# A nanobody interface with the toxin HicA

The starting design is a nanobody that lies across a loop and the adjoining strands of the toxin HicA, from the Microgenomates group.

Target sequence: MTRLPSLKPRQILKILKKKGFKEVKQVGSHMHLYHPISRLRTSVPMHNKDLKRKTLASILRQANLRVEELRR

Starting nanobody: QVQLVESGGGSVQAGGSLRLSCAASGSTLPIFYMGWYRQAPGKQRELVAAIASGGSAYYADFVKGRFTISRDNAKNTVYLQMNSLKPEDTAVYYCKADLSDVVTYDDEYLYWGQGTQVTVSS

In silico complex, binder last:
């Protein structure tokens, strides 16, 4: 079992963009992202605190990313 | 009303190959997005590969280099060539089609196949 790291919103945004996601718009406190080929979408809360584990897991699931891809 | 029929699943030993097909019927219009998802027992469904009508392809990182998606637009058929199969590839593979040509889709335009079992033994 691989543990989820502690990440801030800007760190997961950088990873998502490296994986091909594009920022679409911010709605309230969330930045919405979209992958133009896979049609996957996810949203990231835009605050300066570490993401809660459940929130990070949801972002990864929606983006089709595994924990291993966060470290590479 | 679109119907998706998967075929090509089965059992192989690790290192083997399978080719999945998914034929869409009942649509008189092009299908803008077709893809393959998989779901192993006790796990959530995950995207394996997807292809747009123009041929641009997406692959999940865990299958890059081993799987190739292609489509025949005239037949509304998508194929998934699976090489170098591993036991962790064991799952039910589902075909998905999206008739929407826009960025945001709703479930009204999404169609799923019934699934085809792929089993890879060591």
């Amino acid at each position: 079992m691989t543990r989820l790291p502690s990440l801030k919103p800007r760190q997961i945004l950088k990873i998502l963009k490296k994986k091909g996601f594009k920022e679409v718009k911010q709605v309230g406190s969330h930045m919405h992202l979209y992958h133009p080929i896979s049609r996957l979408r996810t949203s990231v809360p835009m605050h300066n605190k570490d993401l809660k584990r459940k929130t990070l897991a949801s972002i990864l699931r929606q983006a089709n990313l595994r924990v291993e891809e966060l470290r590479r | 009303q679109v119907q998706l029929v998967e075929s090509g699943g089965g059992s192989v030993q690790a290192g083997g190959s399978l080719r999945l097909s998914c034929a869409a019927s009942g649509s008189t219009l092009p299908i803008f997005y077709m893809g393959w998802y998989r779901q192993a027992p006790g796990k959530q469904r995950e995207l394996v590969a997807a292809i747009a009508s123009g041929g641009s392809a997406y692959y999940a990182d865990f299958v890059k280099g081993r799987f190739t998606i292609s489509r025949d637009n005239a037949k509304n058929t998508v194929y998934l060539q699976m090489n170098s199969l591993k036991p962790e590839d064991t799952a039910v593979y589902y075909c998905k089609a999206d008739l929407s040509d826009v960025v945001t889709y709703d479930d009204e335009y999404l169609y799923w196949g019934q699934g085809t079992q792929v089993t890879v033994s060591s």

Numbering is sequential along each chain and follows no antibody scheme. All structures and outcomes here are computed, and none is measured in a laboratory.

The nanobody's three binding loops, CDR1 to CDR3, surround target Ile37, Ser38 and Arg39. From CDR1, Tyr33 rests on target Ser38 and Arg39. From CDR2, Ser56 and Tyr58 cover target Ile37. In CDR3, Asp98 forms a salt bridge with target Arg39, and Val103 lies against target Tyr34. The framework contributes too: Leu47 meets target Leu40 and Asn64, and Glu46 pairs with target Arg66.

Every substitution is made in the binder, and each design is built on and compared with the incumbent, the best design so far.

## CDR3 and the face around target Ile37

Design 1 changes tyrosine 105 to proline, and affinity for the target will probably increase. Both residues only graze target Arg41, so the contacts do not explain the gain. Proline restricts backbone rotation and may help CDR3 hold a suitable shape. This design becomes the incumbent.

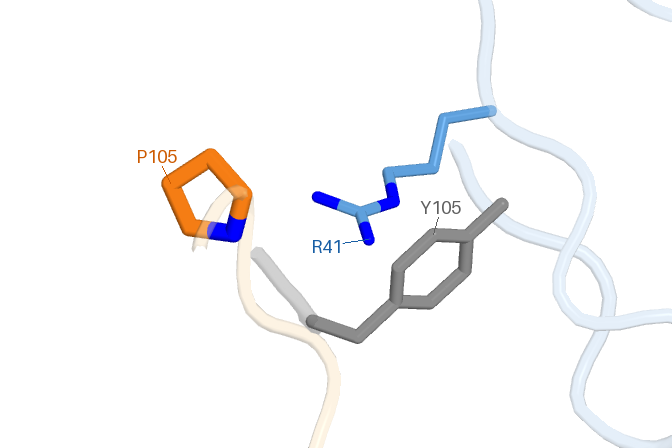
Tyrosine 105 to proline near target Arg41, with the old binder laid onto the new pose, the old side chain gray, the new one orange and target residues blue. Only one of the repeated predictions is pictured each time, with dashes for its possible hydrogen bonds; some don't hold up in repeat predictions, and the text doesn't count them.

Design 2 combines alanine 50 to lysine, serine 100 to isoleucine, valine 102 to tryptophan and valine 103 to isoleucine. Its predicted binding trails far behind the incumbent's, and no reliable pose emerges. In the incumbent, Ala50 sits near target Ile37 and Ser38, Ser100 and Val102 hydrogen-bond to target Arg39, and Val103 touches target Tyr34. All four replacements are larger, so crowding is plausible, but none can be singled out.

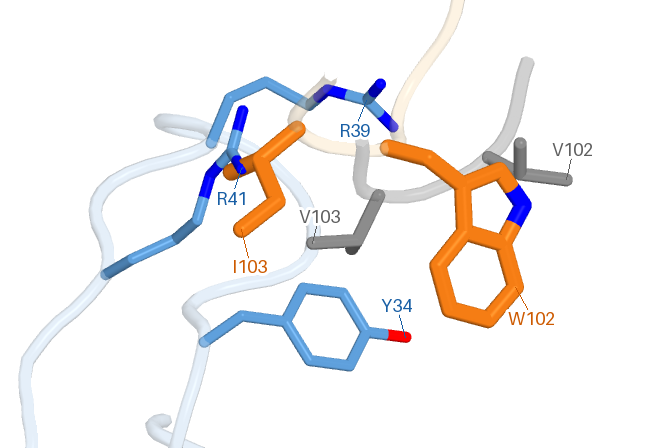
Valine 102 to tryptophan and valine 103 to isoleucine, laid onto the earlier pose beside target Tyr34, Arg39 and Arg41.

Design 3 takes tyrosine 58 to histidine, after which the complex shows impaired binding in the model. The smaller ring still lies on target Ile37 and Ser38, but trades a hydrogen bond to target Asn64 for one to target His35. Binder Tyr33 also loses its bond to the backbone of target Pro36. The exchange appears unfavorable in this setting, and Tyr58 stays.

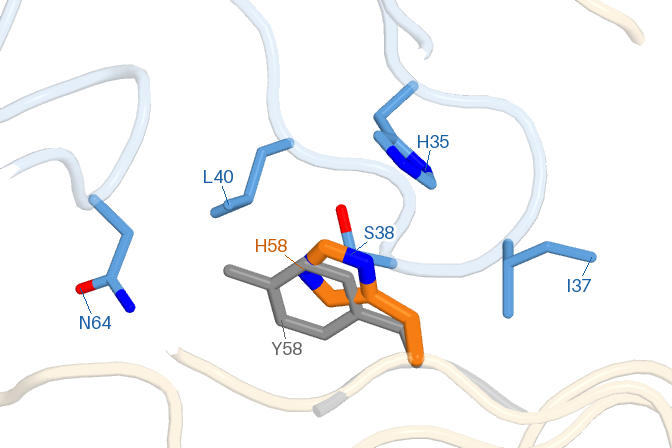
Tyrosine 58 to histidine among target His35, Ile37, Ser38 and Asn64.

Design 4 carries alanine 52 to glycine, serine 56 to glycine, tyrosine 58 to leucine and serine 100 to tyrosine. Our model suggests that the set severely hinders recognition, leaving the binder's placement uncertain. The glycines remove side chains near target Ile37, and leucine cannot make tyrosine's hydrogen bond to target Asn64. A bulky ring also replaces the small serine beside target Arg39. Any of these could contribute.

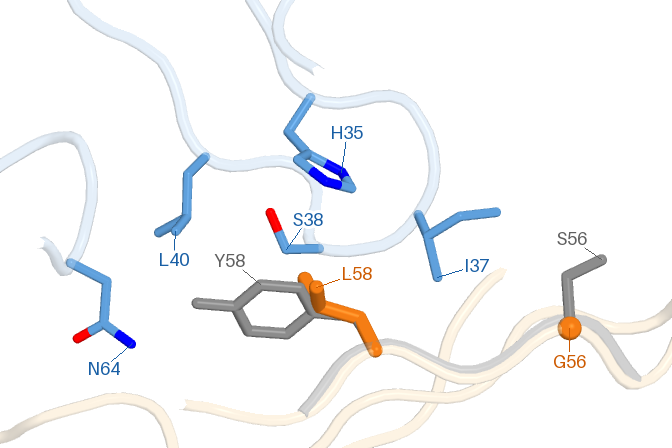
Tyrosine 58 to leucine and serine 56 to glycine, laid onto the earlier pose near target Ile37, Ser38 and Asn64.

In design 5, the substitutions tyrosine 33 to glutamate, alanine 50 to isoleucine, tyrosine 58 to isoleucine and proline 105 to glutamine sharply reduce predicted affinity. The model again settles on no dependable arrangement. Two aromatic rings that covered target Ile37 disappear, along with the proline in CDR3, although their separate effects are unknown.

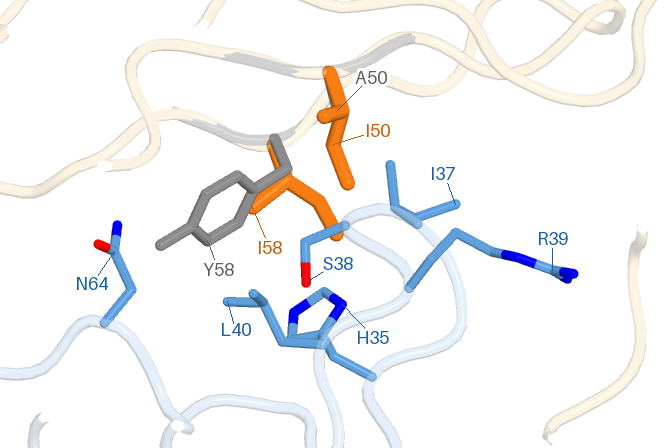
Tyrosine 58 to isoleucine and alanine 50 to isoleucine, laid onto the earlier pose near target Ile37, Ser38 and Arg39.

Design 6 joins serine 56 to asparagine, tyrosine 58 to leucine, serine 100 to glycine and valine 103 to isoleucine. If these changes were made, binding would probably be badly compromised, and the computed pose cannot be trusted. As in design 4, the side chains that hydrogen-bond to target Asn64 and Arg39 are removed together. That shared loss is suggestive, but other positions change too.

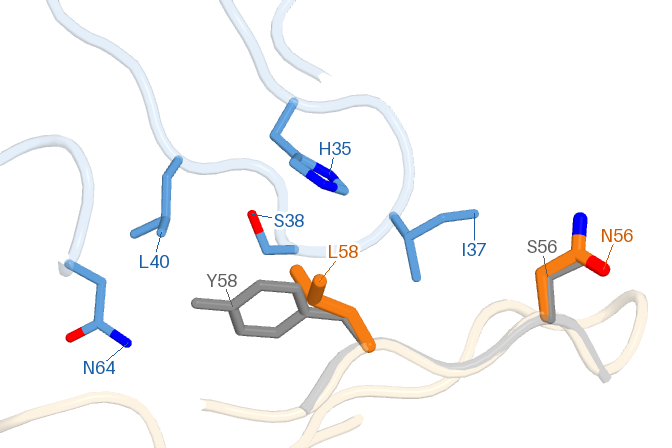
Tyrosine 58 to leucine and serine 56 to asparagine, laid onto the earlier pose near target Ile37, Ser38 and Asn64.

## CDR3 along target Arg39 and Arg41

Design 7 changes aspartate 101 to asparagine, and affinity will probably fall steeply. Aspartate only brushes target Arg39, while asparagine makes no persistent contact. Farther away, binder Tyr58 loses its bond to target Asn64. Removing a negative charge near an arginine may matter, but such slight contact hardly explains so large an effect. The incumbent is kept.

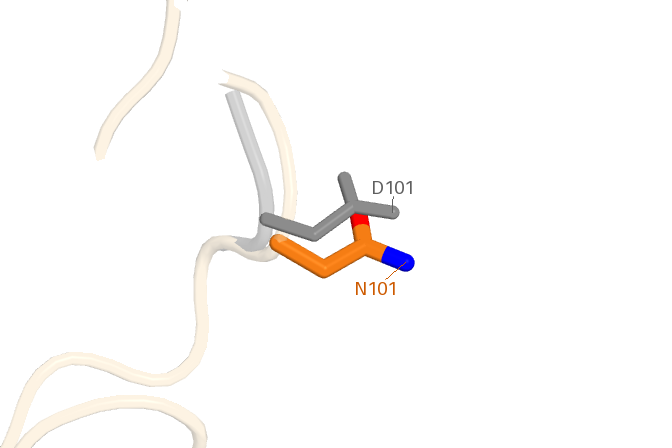
Aspartate 101 to asparagine, with no target residue close enough to draw.

Design 8 takes proline 105 to tryptophan, and its modelled binding falls short of the incumbent's. The large ring settles against target His32 and Arg41, while binder Ser100 loses a hydrogen bond to target Arg39. The added surface apparently does not compensate for disturbing the loop.

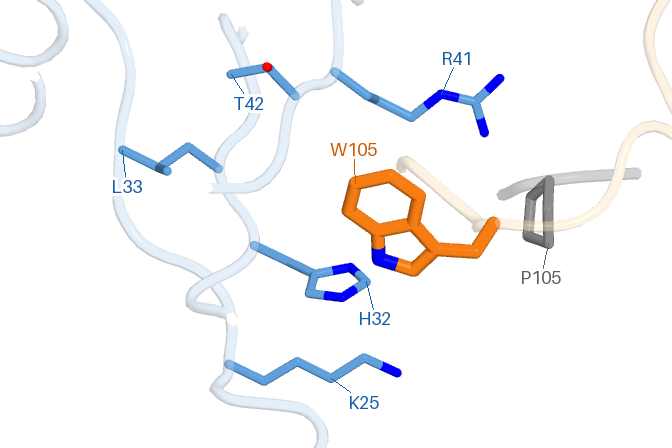
Proline 105 to tryptophan beside target Lys25, His32 and Arg41.

In design 9, following aspartate 98 to glutamate, the complex shows weaker predicted binding. The salt bridge with target Arg39 survives, and the longer side chain adds contact with it, but binder Ser100 again loses a hydrogen bond there. One extra methylene may upset the spacing of the groups that share this arginine.

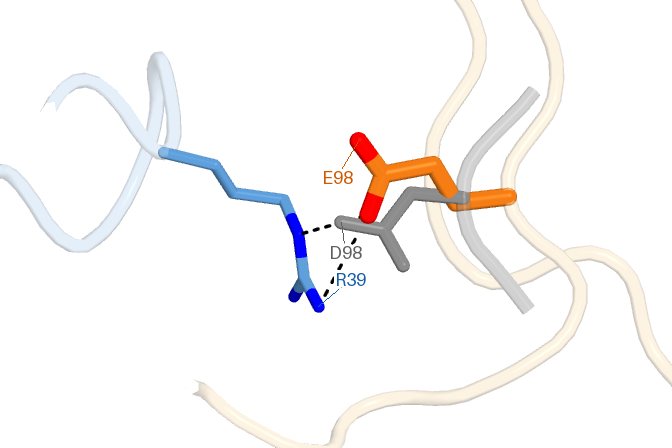
Aspartate 98 to glutamate beside target Arg39.

Design 10 changes valine 102 to threonine, which our model suggests enhances recognition. The two residues have nearly the same shape, and both bond to target Arg39 through their backbone. The differences lie elsewhere: binder Val103 gains contact with target Val24 and Pro105 with target Arg39, while Tyr33 gives up its bond to target Pro36. The more polar threonine may let the loop seat more closely. This design becomes the incumbent.

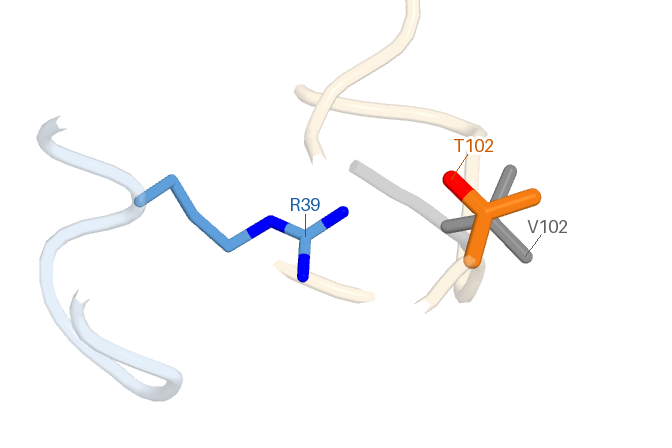
Valine 102 to threonine beside target Arg39.

In design 11, the proline 105 to tyrosine substitution greatly reduces predicted affinity. Proline by now rests on target Arg39 and Arg41 and makes a backbone hydrogen bond to the latter. Tyrosine keeps only the packing against Arg41, and binder Ser56 parts from target Ile37. Together with designs 1 and 8, this suggests that a compact, constrained residue suits the position better than an aromatic one.

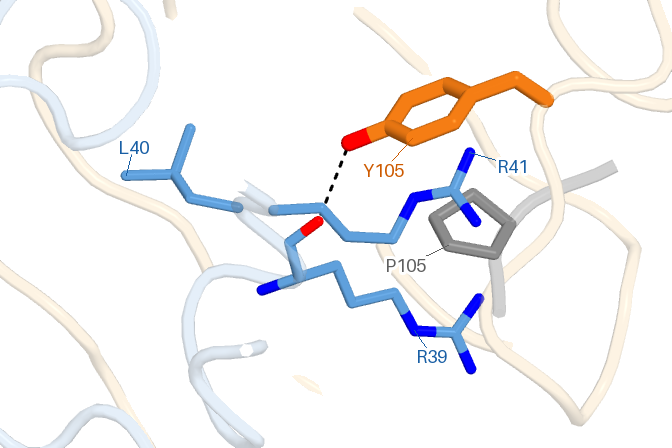
Proline 105 to tyrosine near target Arg39, Leu40 and Arg41, with the old binder laid onto the new pose.

## The three loops together

Design 12 combines tyrosine 33 to aspartate, serine 56 to lysine, tyrosine 58 to histidine and threonine 104 to asparagine. With these changes, binding would probably be severely compromised. The binder adopts a different pose, in which Asp33 pairs with target Arg41 and Asn104 touches target His30, whereas Thr104 lay on target Val24 and Tyr34. Positions 56 and 58 lose their hold on the target. The new salt bridge seems a poor replacement for coverage of target Ile37.

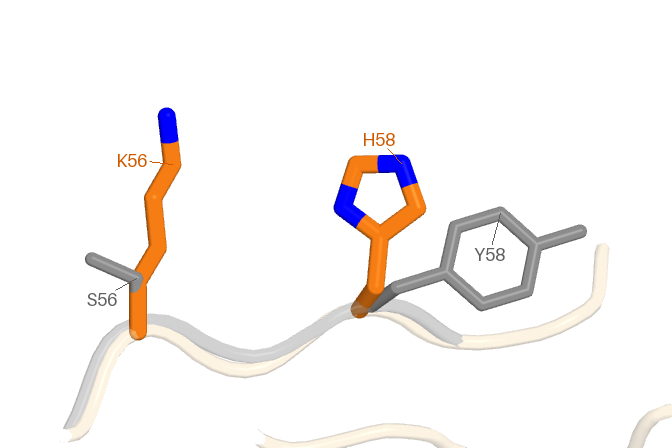
Tyrosine 58 to histidine and serine 56 to lysine, with the old binder laid onto the new pose and no target residue close enough to draw.

Design 13 carries phenylalanine 32 to histidine, aspartate 98 to glutamate, valine 103 to isoleucine and proline 105 to leucine, and affinity will probably drop sharply. Binder position 32 makes no lasting contact either way. Ile103 keeps target Tyr34 but loses Val24, and Leu105 only skims target Lys25 and Arg41. As in design 9, Glu98 retains the salt bridge while Ser100 loses its side-chain bond to target Arg39. Several small losses may add up.

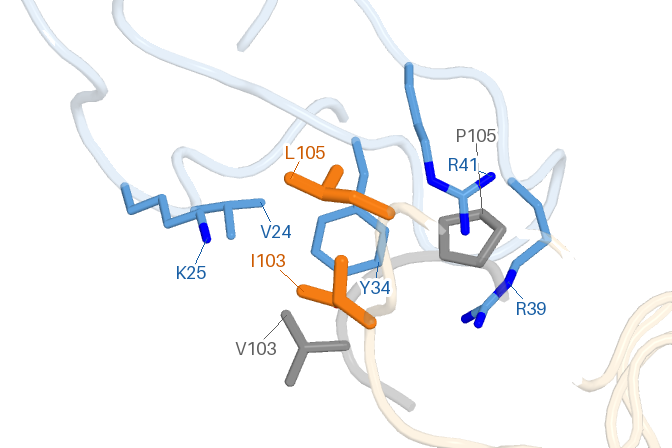
Valine 103 to isoleucine and proline 105 to leucine near target Val24, Tyr34, Arg39 and Arg41.

Design 14 joins tyrosine 58 to histidine, aspartate 101 to asparagine, threonine 104 to proline and glutamate 108 to arginine. Its predicted binding surpasses the incumbent's, and all four substitutions are carried forward. His58 hydrogen-bonds to target His35 in place of Asn64, and Pro104 keeps target Val24 but leaves Tyr34. Asn101 grazes target Arg39, and Arg108 has no regular partner. Elsewhere, binder Ala50 closes onto target Ile37 and Ser38, Leu47 shifts from target Ser38 to Asn64, and Ser56 leaves target Ile37.

His58 and Asn101 were each unfavorable alone in an earlier background, so their effects either depend on context or are outweighed here. A second proline may stiffen CDR3, but no variant isolates it.

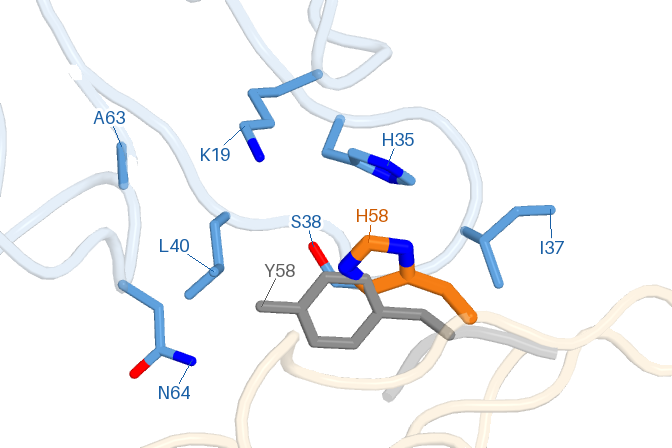
Tyrosine 58 to histidine among target His35, Ile37, Ser38 and Asn64.

In design 15, following tyrosine 33 to tryptophan, the complex shows greatly impaired binding in the model. Tyrosine lay on target Ile37 and Arg39. Tryptophan bonds to the backbone of target Ile37 and lies on Ser38 and Arg39. However, binder Ala50 loses both its contacts, and Leu47 its packing on target Asn64. The larger ring may wedge the neighboring surfaces apart.

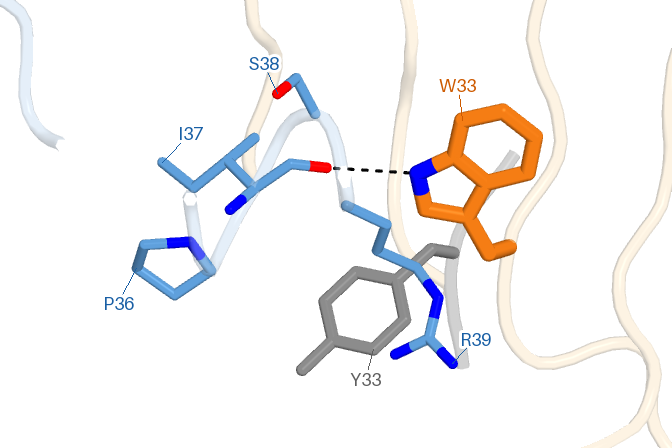
Tyrosine 33 to tryptophan beside target Pro36, Ile37, Ser38 and Arg39.

Design 16 changes asparagine 101 to tyrosine, which our model suggests strongly hinders recognition. The faint contact with target Arg39 disappears. Binder Ala50 also loses target Ile37, Pro105 loses target Tyr34, and Lys96 loses its bond to the backbone of target Ser38. Since position 101 has little direct contact, it may act through loop shape.

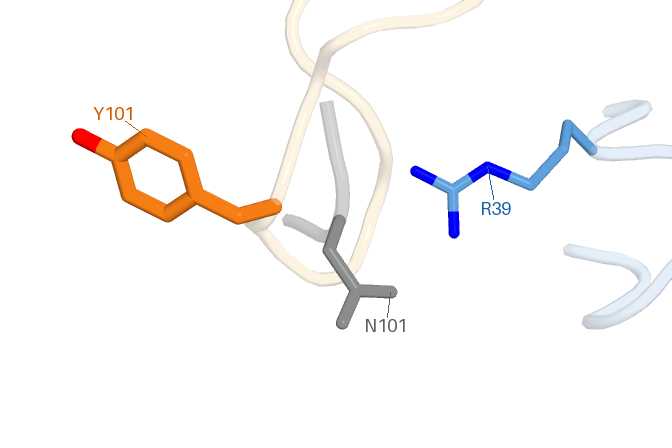
Asparagine 101 to tyrosine near target Arg39.

## The interface as a whole

Design 14 is the best overall, with a confidently modelled interface and far better predicted binding than the start. It carries His58, Asn101, Thr102, Pro104, Pro105 and Arg108.

Final nanobody: QVQLVESGGGSVQAGGSLRLSCAASGSTLPIFYMGWYRQAPGKQRELVAAIASGGSAHYADFVKGRFTISRDNAKNTVYLQMNSLKPEDTAVYYCKADLSNTVPPDDRYLYWGQGTQVTVSS

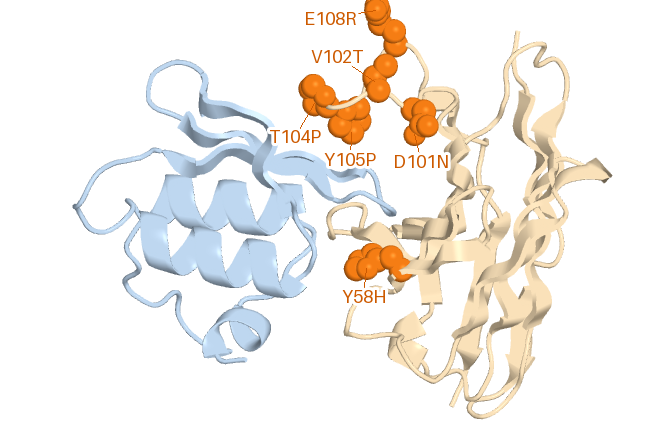
The final complex, with the target pale blue, the binder pale orange and side chains that differ from the start as orange spheres.

The predictions favor a binder that surrounds target Arg39 with short polar groups: aspartate at 98 for the salt bridge, serine at 100 and the backbone of threonine at 102 for hydrogen bonds. Beyond these, compact Val103, Pro104 and Pro105 cover target Val24, Tyr34 and Arg41, and binder Asp107 pairs with that arginine.

Around target Ile37, they favor tyrosine at 33, a small residue at 50 and a hydrogen-bonding ring at 58, either tyrosine or histidine according to context. Framework Leu47 and Glu46 retain their contacts with target Asn64 and Arg66, though neither is varied.

The predictions disfavor tryptophan at 33, a longer acid at 98, tyrosine at 101 and large aromatics at 105. They also disfavor every combination tried with an aliphatic residue at 58 or a replacement for Ser100. On this target, a new contact appears worthwhile only if the close fit around Ile37 and Arg39 survives.